# Sequence changes in a minibinder against DinB

The target was the bacterial damage-inducible protein DinB.

Target sequence: MQGDAMTEKEQFLGQLERELPTTMRVLRAYPAAKADLKPHARCKSAKELAWIFVTEQKASEQALDGGIEFGKMPKAPATLPEVIATYEQSSKAFVERIKRTPEVELNKTVKFFVAPKQMGDMRKMDLLWFMLMDSVHHRGQFSVYLRMADGKVPSIYGPSADEPWM

Starting binder sequence: MKEPDLSNPKSKELIDEVFKLLEENDYDSEIAQKVINIAKPSEDAFVYALWILFLLPFGETLEDVKEDYEEYVKNQ

In silico complex, binder last:
């Protein structure tokens, strides 16, 4: 009785629930004293980069509500520990919001940038995948910050120098 | 969908005003609303302002966003 196909919503939730704890582990490994570290003057600080994980969830929720209000993104709290606490709370709320969203609603569209500078229609489910993929990209960036801050980089999709699979 | 046309001097002036506001103030939701209000009179400026307001919360620096704008206008 194995092999029944999962719905698209179930597939997304499965992946999201695997990724959220992994991102949390990377965030919790970061030394709070280095929250203002920038790899280059033109880069975000570690705290600013970490806040993107919350911004992605809030933008996704606004999209589920019918449209992203780019001017109404929440402001980051003052400290990295507060960012991490917010990420934990936001992650739980985000999972619950998706669980309550009917499949038919996920197939509806929302306005978003479908190419640079070009506003168009995107399926809400496609936007959710876009935001999840963007969070994985930024987590990769954050792991470099973590190495530069002399933190230990957790195992993510495979072994790391700090967490070998041996 | 079509990229915003900023070759119109009126639309360009609105986005120039947006960057002046952003350069003079810390970014927050109040400033973001002022950006929207400045750009509203031109549909092209409005779409470009939304692009700016998308890039900033997703971590682009104002310096990089402005450089992208200057290159965009140059190639119009």
């Amino acid at each position: 009785m194995q092999g029944d196909a999962m719905t698209e919503k179930e597939q997304f939730l499965g992946q999201l629930e695997r990724e959220l704890p992994t991102t949390m582990r990377v965030l919790r490994a970061y030394p709070a004293a280095k929250a203002d570290l920038k790899p280059h003057a033109r880069c975000k600080s570690a705290k600013e980069l970490a806040w993107i994980f919350v911004t992605e969830q809030k933008a996704s929720e606004q999209a589920l509500d019918g449209g992203i209000e780019f001017g109404k993104m929440p402001k980051a709290p003052a400290t990295l520990p507060e960012v991490i606490a917010t990420y934990e709370q936001s992650s739980k709320a985000f999972v619950e919001r998706i669980k309550r969203t009917p499949e038919v609603e996920l197939n509806k569209t929302v306005k978003f940038f479908v190419a640079p500078k070009q506003m168009g229609d995107m399926r809400k489910m496609d936007l959710l995948w876009f935001m999840l993929m963007d969070s994985v990209h930024h987590r990769g960036q954050f792991s470099v910050y973590l190495r530069m801050a002399d933190g230990k980089v957790p195992s993510i999709y495979g072994p790391s120098a700090d967490e070998p699979w041996m | 969908m079509k990229e915003p046309d900023l070759s119109n001097p009126k639309s360009k002036e609105l986005i120039d005003e947006v960057f002046k506001l952003l350069e003079e103030n810390d970014y927050d939701s109040e400033i973001a609303q002022k950006v929207i209000n400045i750009a509203k009179p031109s549909e092209d400026a409005f779409v470009y302002a939304l692009w700016i307001l998308f890039l900033l919360p997703f971590g682009e620096t104002l310096e990089d966003v402005k450089e992208d704008y200057e290159e965009y206008v140059k190639n119009q």

All structures and binding effects described here came from computation rather than measurement.

## 1. Pro4Arg, Ala32Leu and Leu53Ile

In the starting binder, loop residue Pro4 lay against target Lys117, Ala32 in helix 2 against target Gly71, and Leu53 in helix 3 against target Phe70. Changing all three seemed highly unfavorable to predicted binding.

Leu32 and Ile53 kept their partners, but Arg4 only grazed Lys117. Binder Glu3 also lost target Gln118, and binder Leu50 lost target Phe113 and Met119. No single change could be blamed.

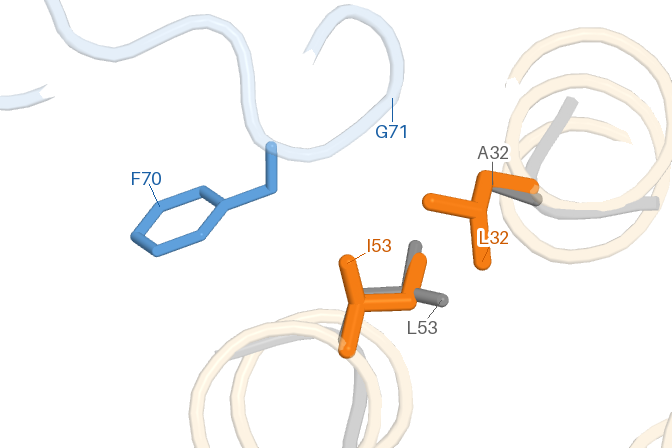
Leu53Ile and Ala32Leu near target Phe70 and Gly71, with old side chains gray, new ones orange and target residues blue. Dashes in these pictures mark polar contacts in a single prediction; only those that persist from model to model count as bonds in the text.

## 2. Glu3Asp, Ala32Ile and Pro57Arg

Binder Glu3 (loop), Ala32 and Pro57 (helix 3) touched target Gln118, Gly71 and Met73, respectively. Together, the changes were predicted to weaken binding greatly.

The variant could not be placed reliably on the target. A bulky, charged arginine may have suited the surface at Met73 poorly, but its effect was not isolated.

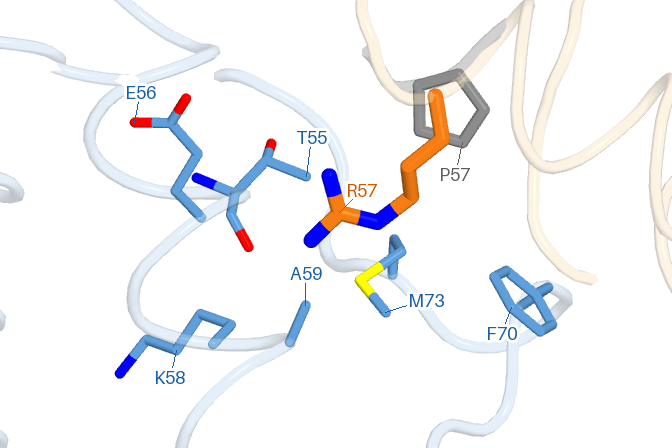
Pro57Arg, overlaid on the earlier pose, with target Thr55, Glu56, Lys58, Ala59, Phe70 and Met73.

## 3. Lys2Met, Leu53Arg and Asp64Gly

Binder loop residue Lys2 brushed target Gln118, Leu53 rested on target Phe70, and Asp64 in helix 4 formed a salt bridge with target Arg42. With these changes, the complex was expected to form far less readily.

No dependable binding arrangement emerged. Putting a charge beside an aromatic ring and removing a salt bridge were both plausible causes.

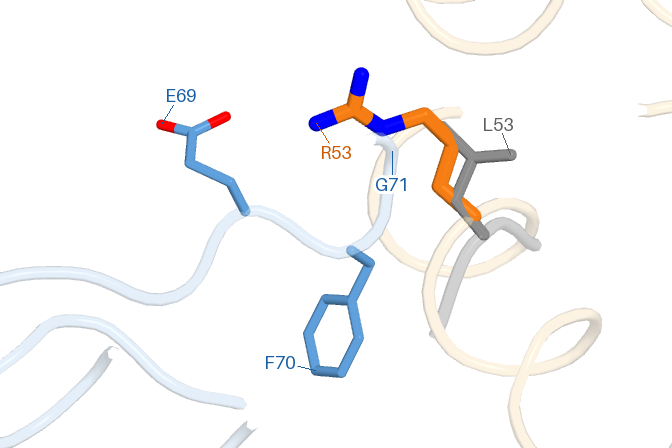
Leu53Arg with target Glu69, Phe70 and Gly71.

## 4. Gly59Glu

The backbone of binder loop residue Gly59 was hydrogen-bonded to target Lys44. The computed verdict on Gly59Glu was that it mattered little, and the starting design remained the current lead.

Glu59 sat near the like-charged target Asp134, while the backbone of binder Leu56 bonded to Lys44. That substitute bond may have helped offset any repulsion.

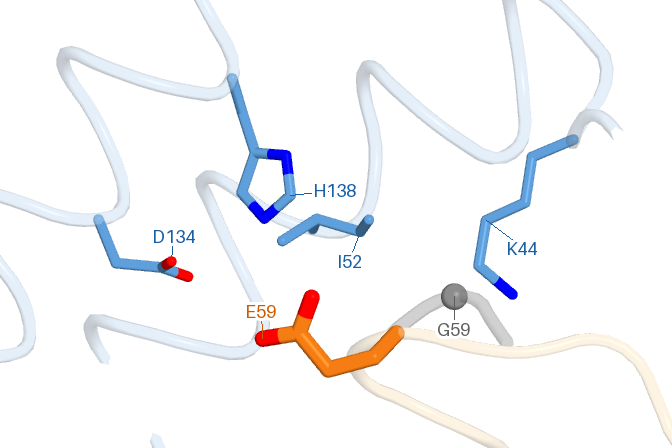
Gly59Glu with target Lys44, Ile52, Asp134 and His138.

## 5. Lys2Asn

Lys2, near the binder's N-terminus, made only glancing contact with target Gln118. For predicted binding, Lys2Asn was inconsequential, and it was not kept. Asn2 touched Gln118 just as lightly, suggesting that this position contributed little.

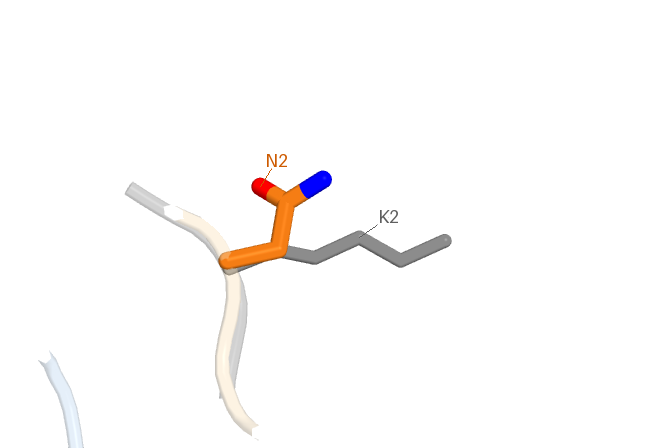
Lys2Asn, with no target residue close enough to be drawn.

## 6. Leu50Gly

Leu50 in binder helix 3 nestled among target Phe70, Phe113 and Met119. Placed in the current lead, Leu50Gly appeared unfavorable to modelled binding.

Gly50 scarcely reached the two rings and lost Met119. The likely cost was lost hydrophobic packing, and glycine may also have loosened the helix.

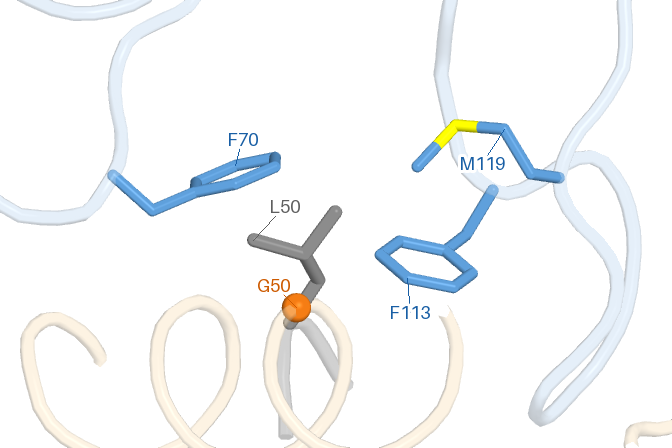
Leu50Gly with target Phe70, Phe113 and Met119.

## 7. Glu67Asp

Glu67 in binder helix 4 formed a salt bridge with target Arg42. Glu67Asp strengthened predicted binding and entered the current lead.

Asp67 made the same bridge, so the contacts did not explain the gain. The shorter side chain perhaps gave up less freedom on pairing with the arginine.

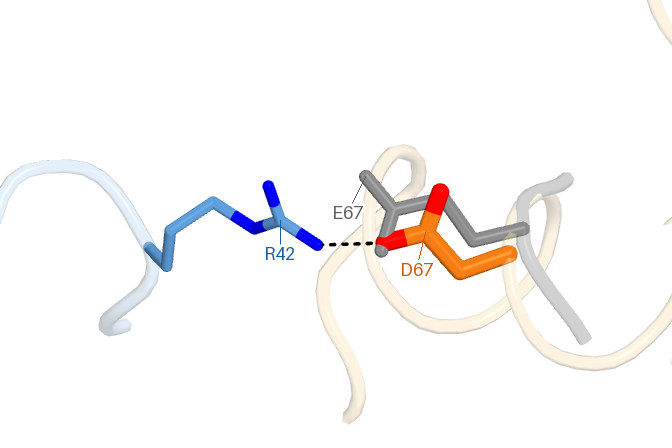
Glu67Asp with target Arg42.

## 8. Val47Ile, Phe54Tyr and Leu55Gln

In binder helix 3, Val47 skimmed target Phe113 and Lys117, Phe54 pressed against target Phe70, Phe112 and Phe113, and Leu55 had no lasting partner. With all three changes, the complex was predicted to form more readily, and this variant became the current lead.

Ile47 packed against target Phe113 and Met119, Tyr54 added target Ile68 to its aromatic partners, and Gln55 remained unengaged. Binder Ser29 took over target Gly71 and Met73 from binder Ala32 and Pro57, and binder Glu3 reached target Lys117. Fuller hydrophobic packing may have helped, although the step did not separate the changes.

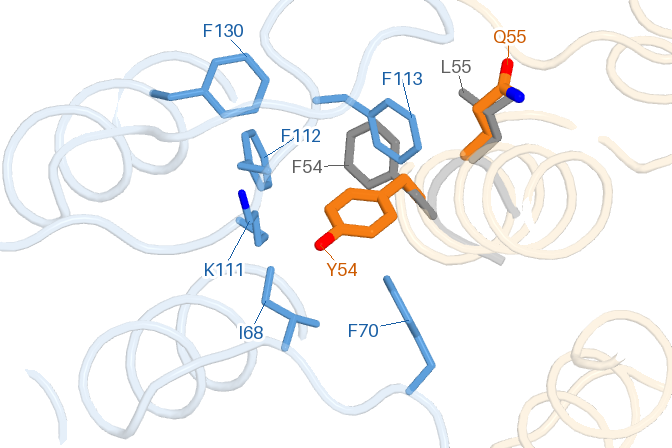
Phe54Tyr and Leu55Gln with target Ile68, Phe70, Lys111, Phe112, Phe113 and Phe130.

## 9. Asp68Glu

Asp68 in binder helix 4 was salt-bridged to target Lys117. When modelled, Asp68Glu was judged inconsequential and was not adopted.

Glu68 kept the bridge and also lay against the lysine. Either length of acidic side chain apparently served here.

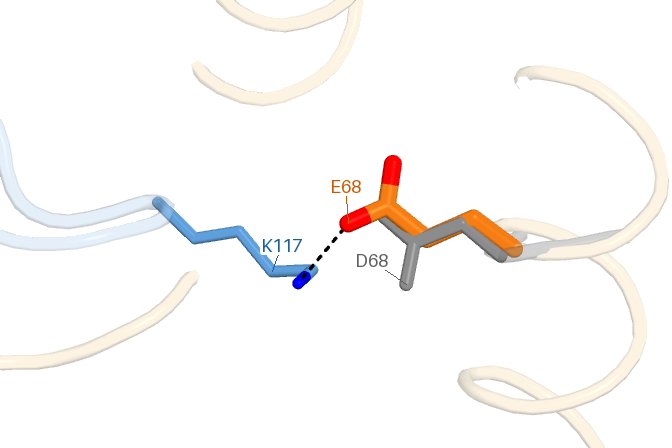
Asp68Glu with target Lys117.

## 10. Tyr48Phe

Tyr48 in binder helix 3 leaned on target Lys117. For binding to the target, Tyr48Phe was predicted to be harmful.

Phe48 still touched Lys117, but binder Glu3 no longer did. Target Gly71 and Met73 passed from binder Ser29 back to Ala32 and Pro57, and binder Phe58 gained target Ile52. The hydroxyl may have helped seat the binder, though no specific bond accounted for this.

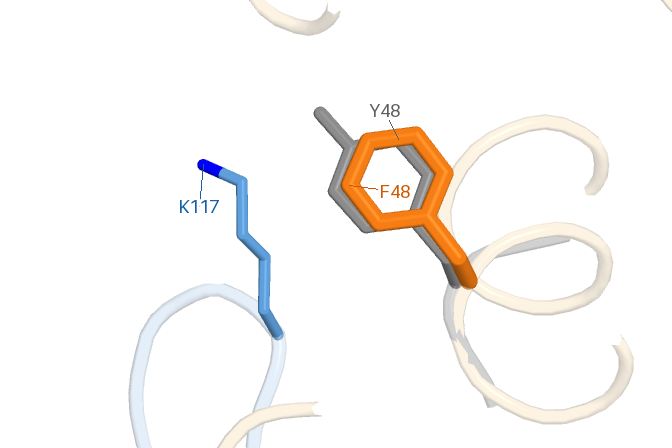
Tyr48Phe with target Lys117.

## 11. Pro57Ser

In the current lead, Pro57 near the end of helix 3 contacted target Phe70. Pro57Ser seemed favorable to computed binding and was carried forward.

Ser57 stayed against Phe70, while binder Glu3, Ile47 and Tyr54 lost their contacts with target Lys117, Phe113 and Ile68, respectively. These losses did not explain the improvement. Serine, which has the backbone amide hydrogen that proline lacks, may have eased strain in the helix.

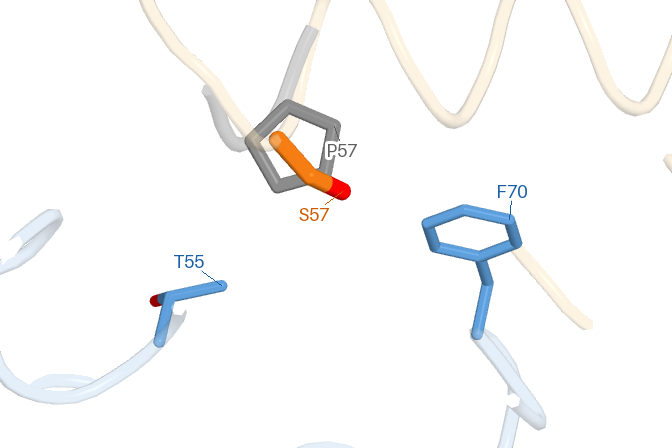
Pro57Ser with target Thr55 and Phe70.

## 12. Leu50Ile

Binder Leu50 now rested on target Phe113 and Met119. Leu50Ile left predicted binding essentially unchanged, so leucine stayed.

Ile50 kept both partners, and both it and binder Phe58 gained target Phe70. The patch seemed to tolerate different branching in a hydrophobic side chain of equal size.

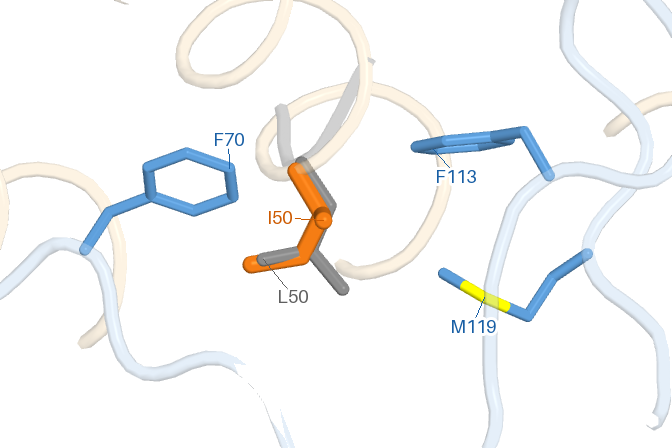
Leu50Ile with target Phe70, Phe113 and Met119.

## 13. Ser29Gly

Ser29 in binder helix 2 touched target Gly71 and Met73 and hydrogen-bonded to the Met73 backbone. After Ser29Gly, the complex was expected to form about as readily, and the current lead was retained.

Gly29 only brushed target Phe70, Gly71 and Met73, and binder Met1 lost target Val114. The serine's hydrogen bond apparently added little, perhaps because water could replace it.

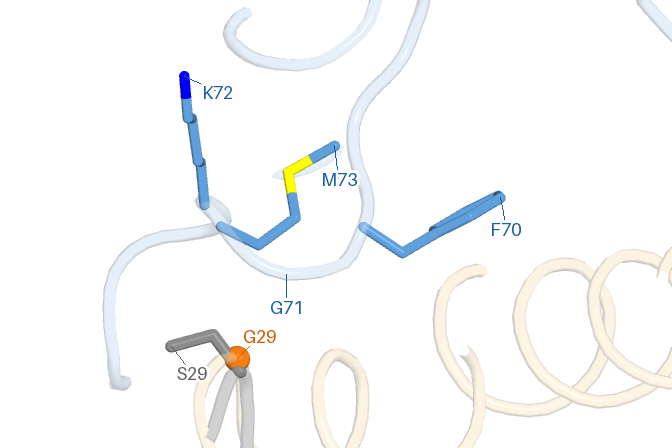
Ser29Gly with target Phe70, Gly71, Lys72 and Met73.

## 14. Ile36His

Ile36 in binder helix 2 lay just within reach of target Gly71. The Ile36His variant was evaluated, and its predicted effect was detrimental.

His36 found no steady partner, and binder Ser29 lost its contacts. Binder Ala32 met target Gly71, Ser57 bonded to the target Phe70 backbone, and Phe58 reached target Ile52. The more polar histidine may have acted indirectly, by disturbing the binder's own packing.

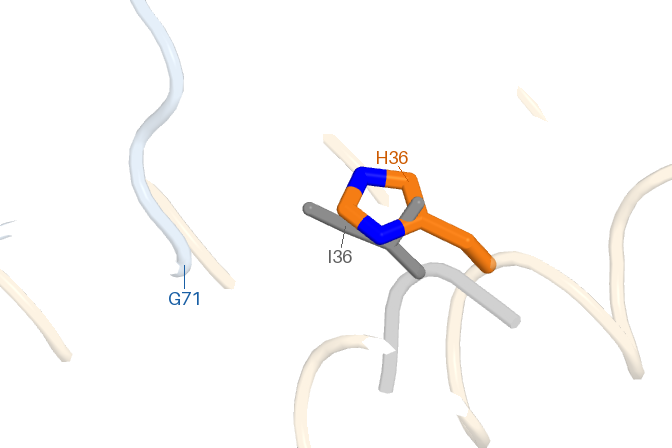
Ile36His with target Gly71.

## 15. Leu50Lys

Binder Leu50 covered target Phe113 and Met119 in the current lead. For modelled binding, Leu50Lys was harmful.

Lys50 retained both contacts, probably at the cost of partly burying a charge on a nonpolar surface. Binder Ser29 disengaged, while Ala32 and Phe58 gained target Gly71 and Ile52, respectively. A new salt bridge from binder Glu60 to target Lys44 apparently did not compensate.

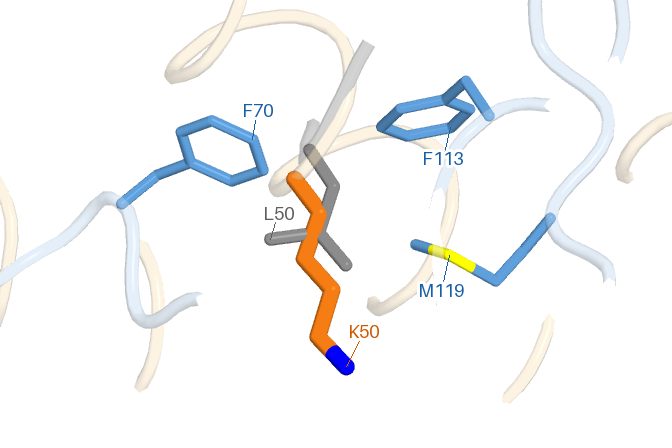
Leu50Lys with target Phe70, Phe113 and Met119.

## 16. Tyr48Gln

Binder Tyr48 lay alongside target Lys117. Introduced into the current lead, Tyr48Gln appeared unfavorable to predicted binding.

Gln48 hardly reached the lysine. Binder Met1 traded target Val114 for a backbone hydrogen bond with target Met119, and binder Ser29 lost its hydrogen bond and ceded target Gly71 to Ala32. Taken with Tyr48Phe, this suggested that both the ring and its hydroxyl mattered.

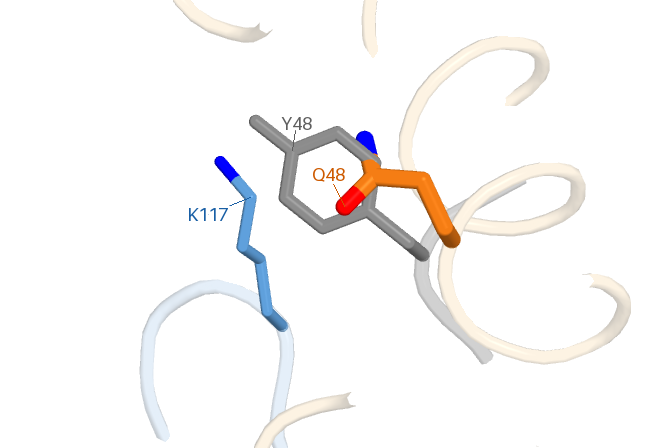
Tyr48Gln with target Lys117.

## 17. Leu50Met

The branched side chain of binder Leu50 contacted target Phe113 and Met119. Leu50Met was predicted to leave binding about the same and was not kept.

Met50 held both contacts and added target Phe70, while binder Ile47 lost target Met119. As with isoleucine, nonpolar bulk seemed sufficient.

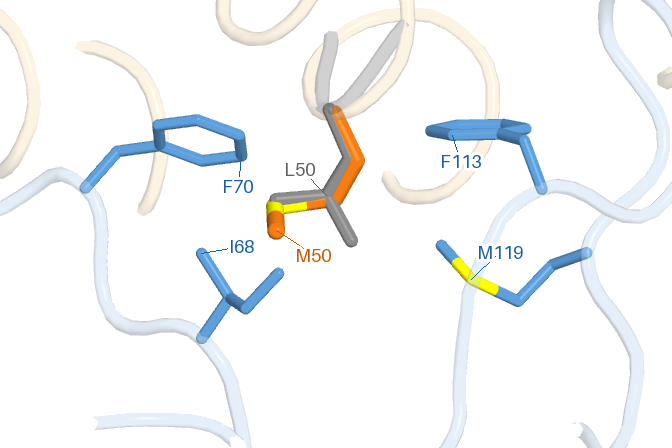
Leu50Met with target Ile68, Phe70, Phe113 and Met119.

## The resulting design and the target's preferences

The best design carried Val47Ile, Phe54Tyr, Leu55Gln, Pro57Ser and Glu67Asp. Its predicted binding was far better than that of the starting design, and its interface was modelled with confidence.

Final binder sequence: MKEPDLSNPKSKELIDEVFKLLEENDYDSEIAQKVINIAKPSEDAFIYALWILYQLSFGETLEDVKDDYEEYVKNQ

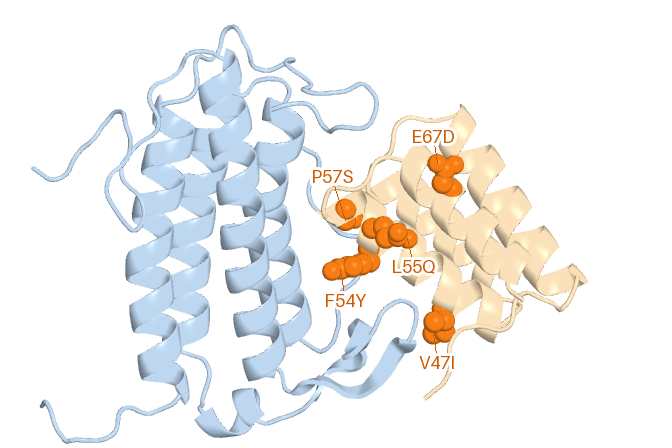
The whole final complex, with the target pale blue, the binder pale orange and the side chains that differ from the start as orange spheres.

The predictions favored a hydrophobic and aromatic face on binder helix 3. Ile47, Leu50, Trp51, Leu53 and Tyr54 together covered target Phe70, Phe112, Phe113 and Met119, while binder Phe58 met target Thr55, Glu56 and Met131. Position 50 accepted leucine, isoleucine or methionine, position 48 preferred tyrosine, and position 57 did better with serine than proline. Ile47, Tyr54 and Gln55 were supported only as a group, and Trp51 and Phe58 were never varied.

The favored design also presented acidic side chains from helix 4, with Asp64 and Asp67 facing target Arg42 and Asp68 facing target Lys117. Aspartate was preferred at position 67, whereas either acid served at 68. The single changes at binder positions 2, 29 and 59 mattered little.

The predictions argued against glycine or lysine at binder position 50, phenylalanine or glutamine at 48, and histidine at 36. Arginine at 4, 53 or 57 and the loss of Asp64 also warranted caution, although each was tried only alongside other changes.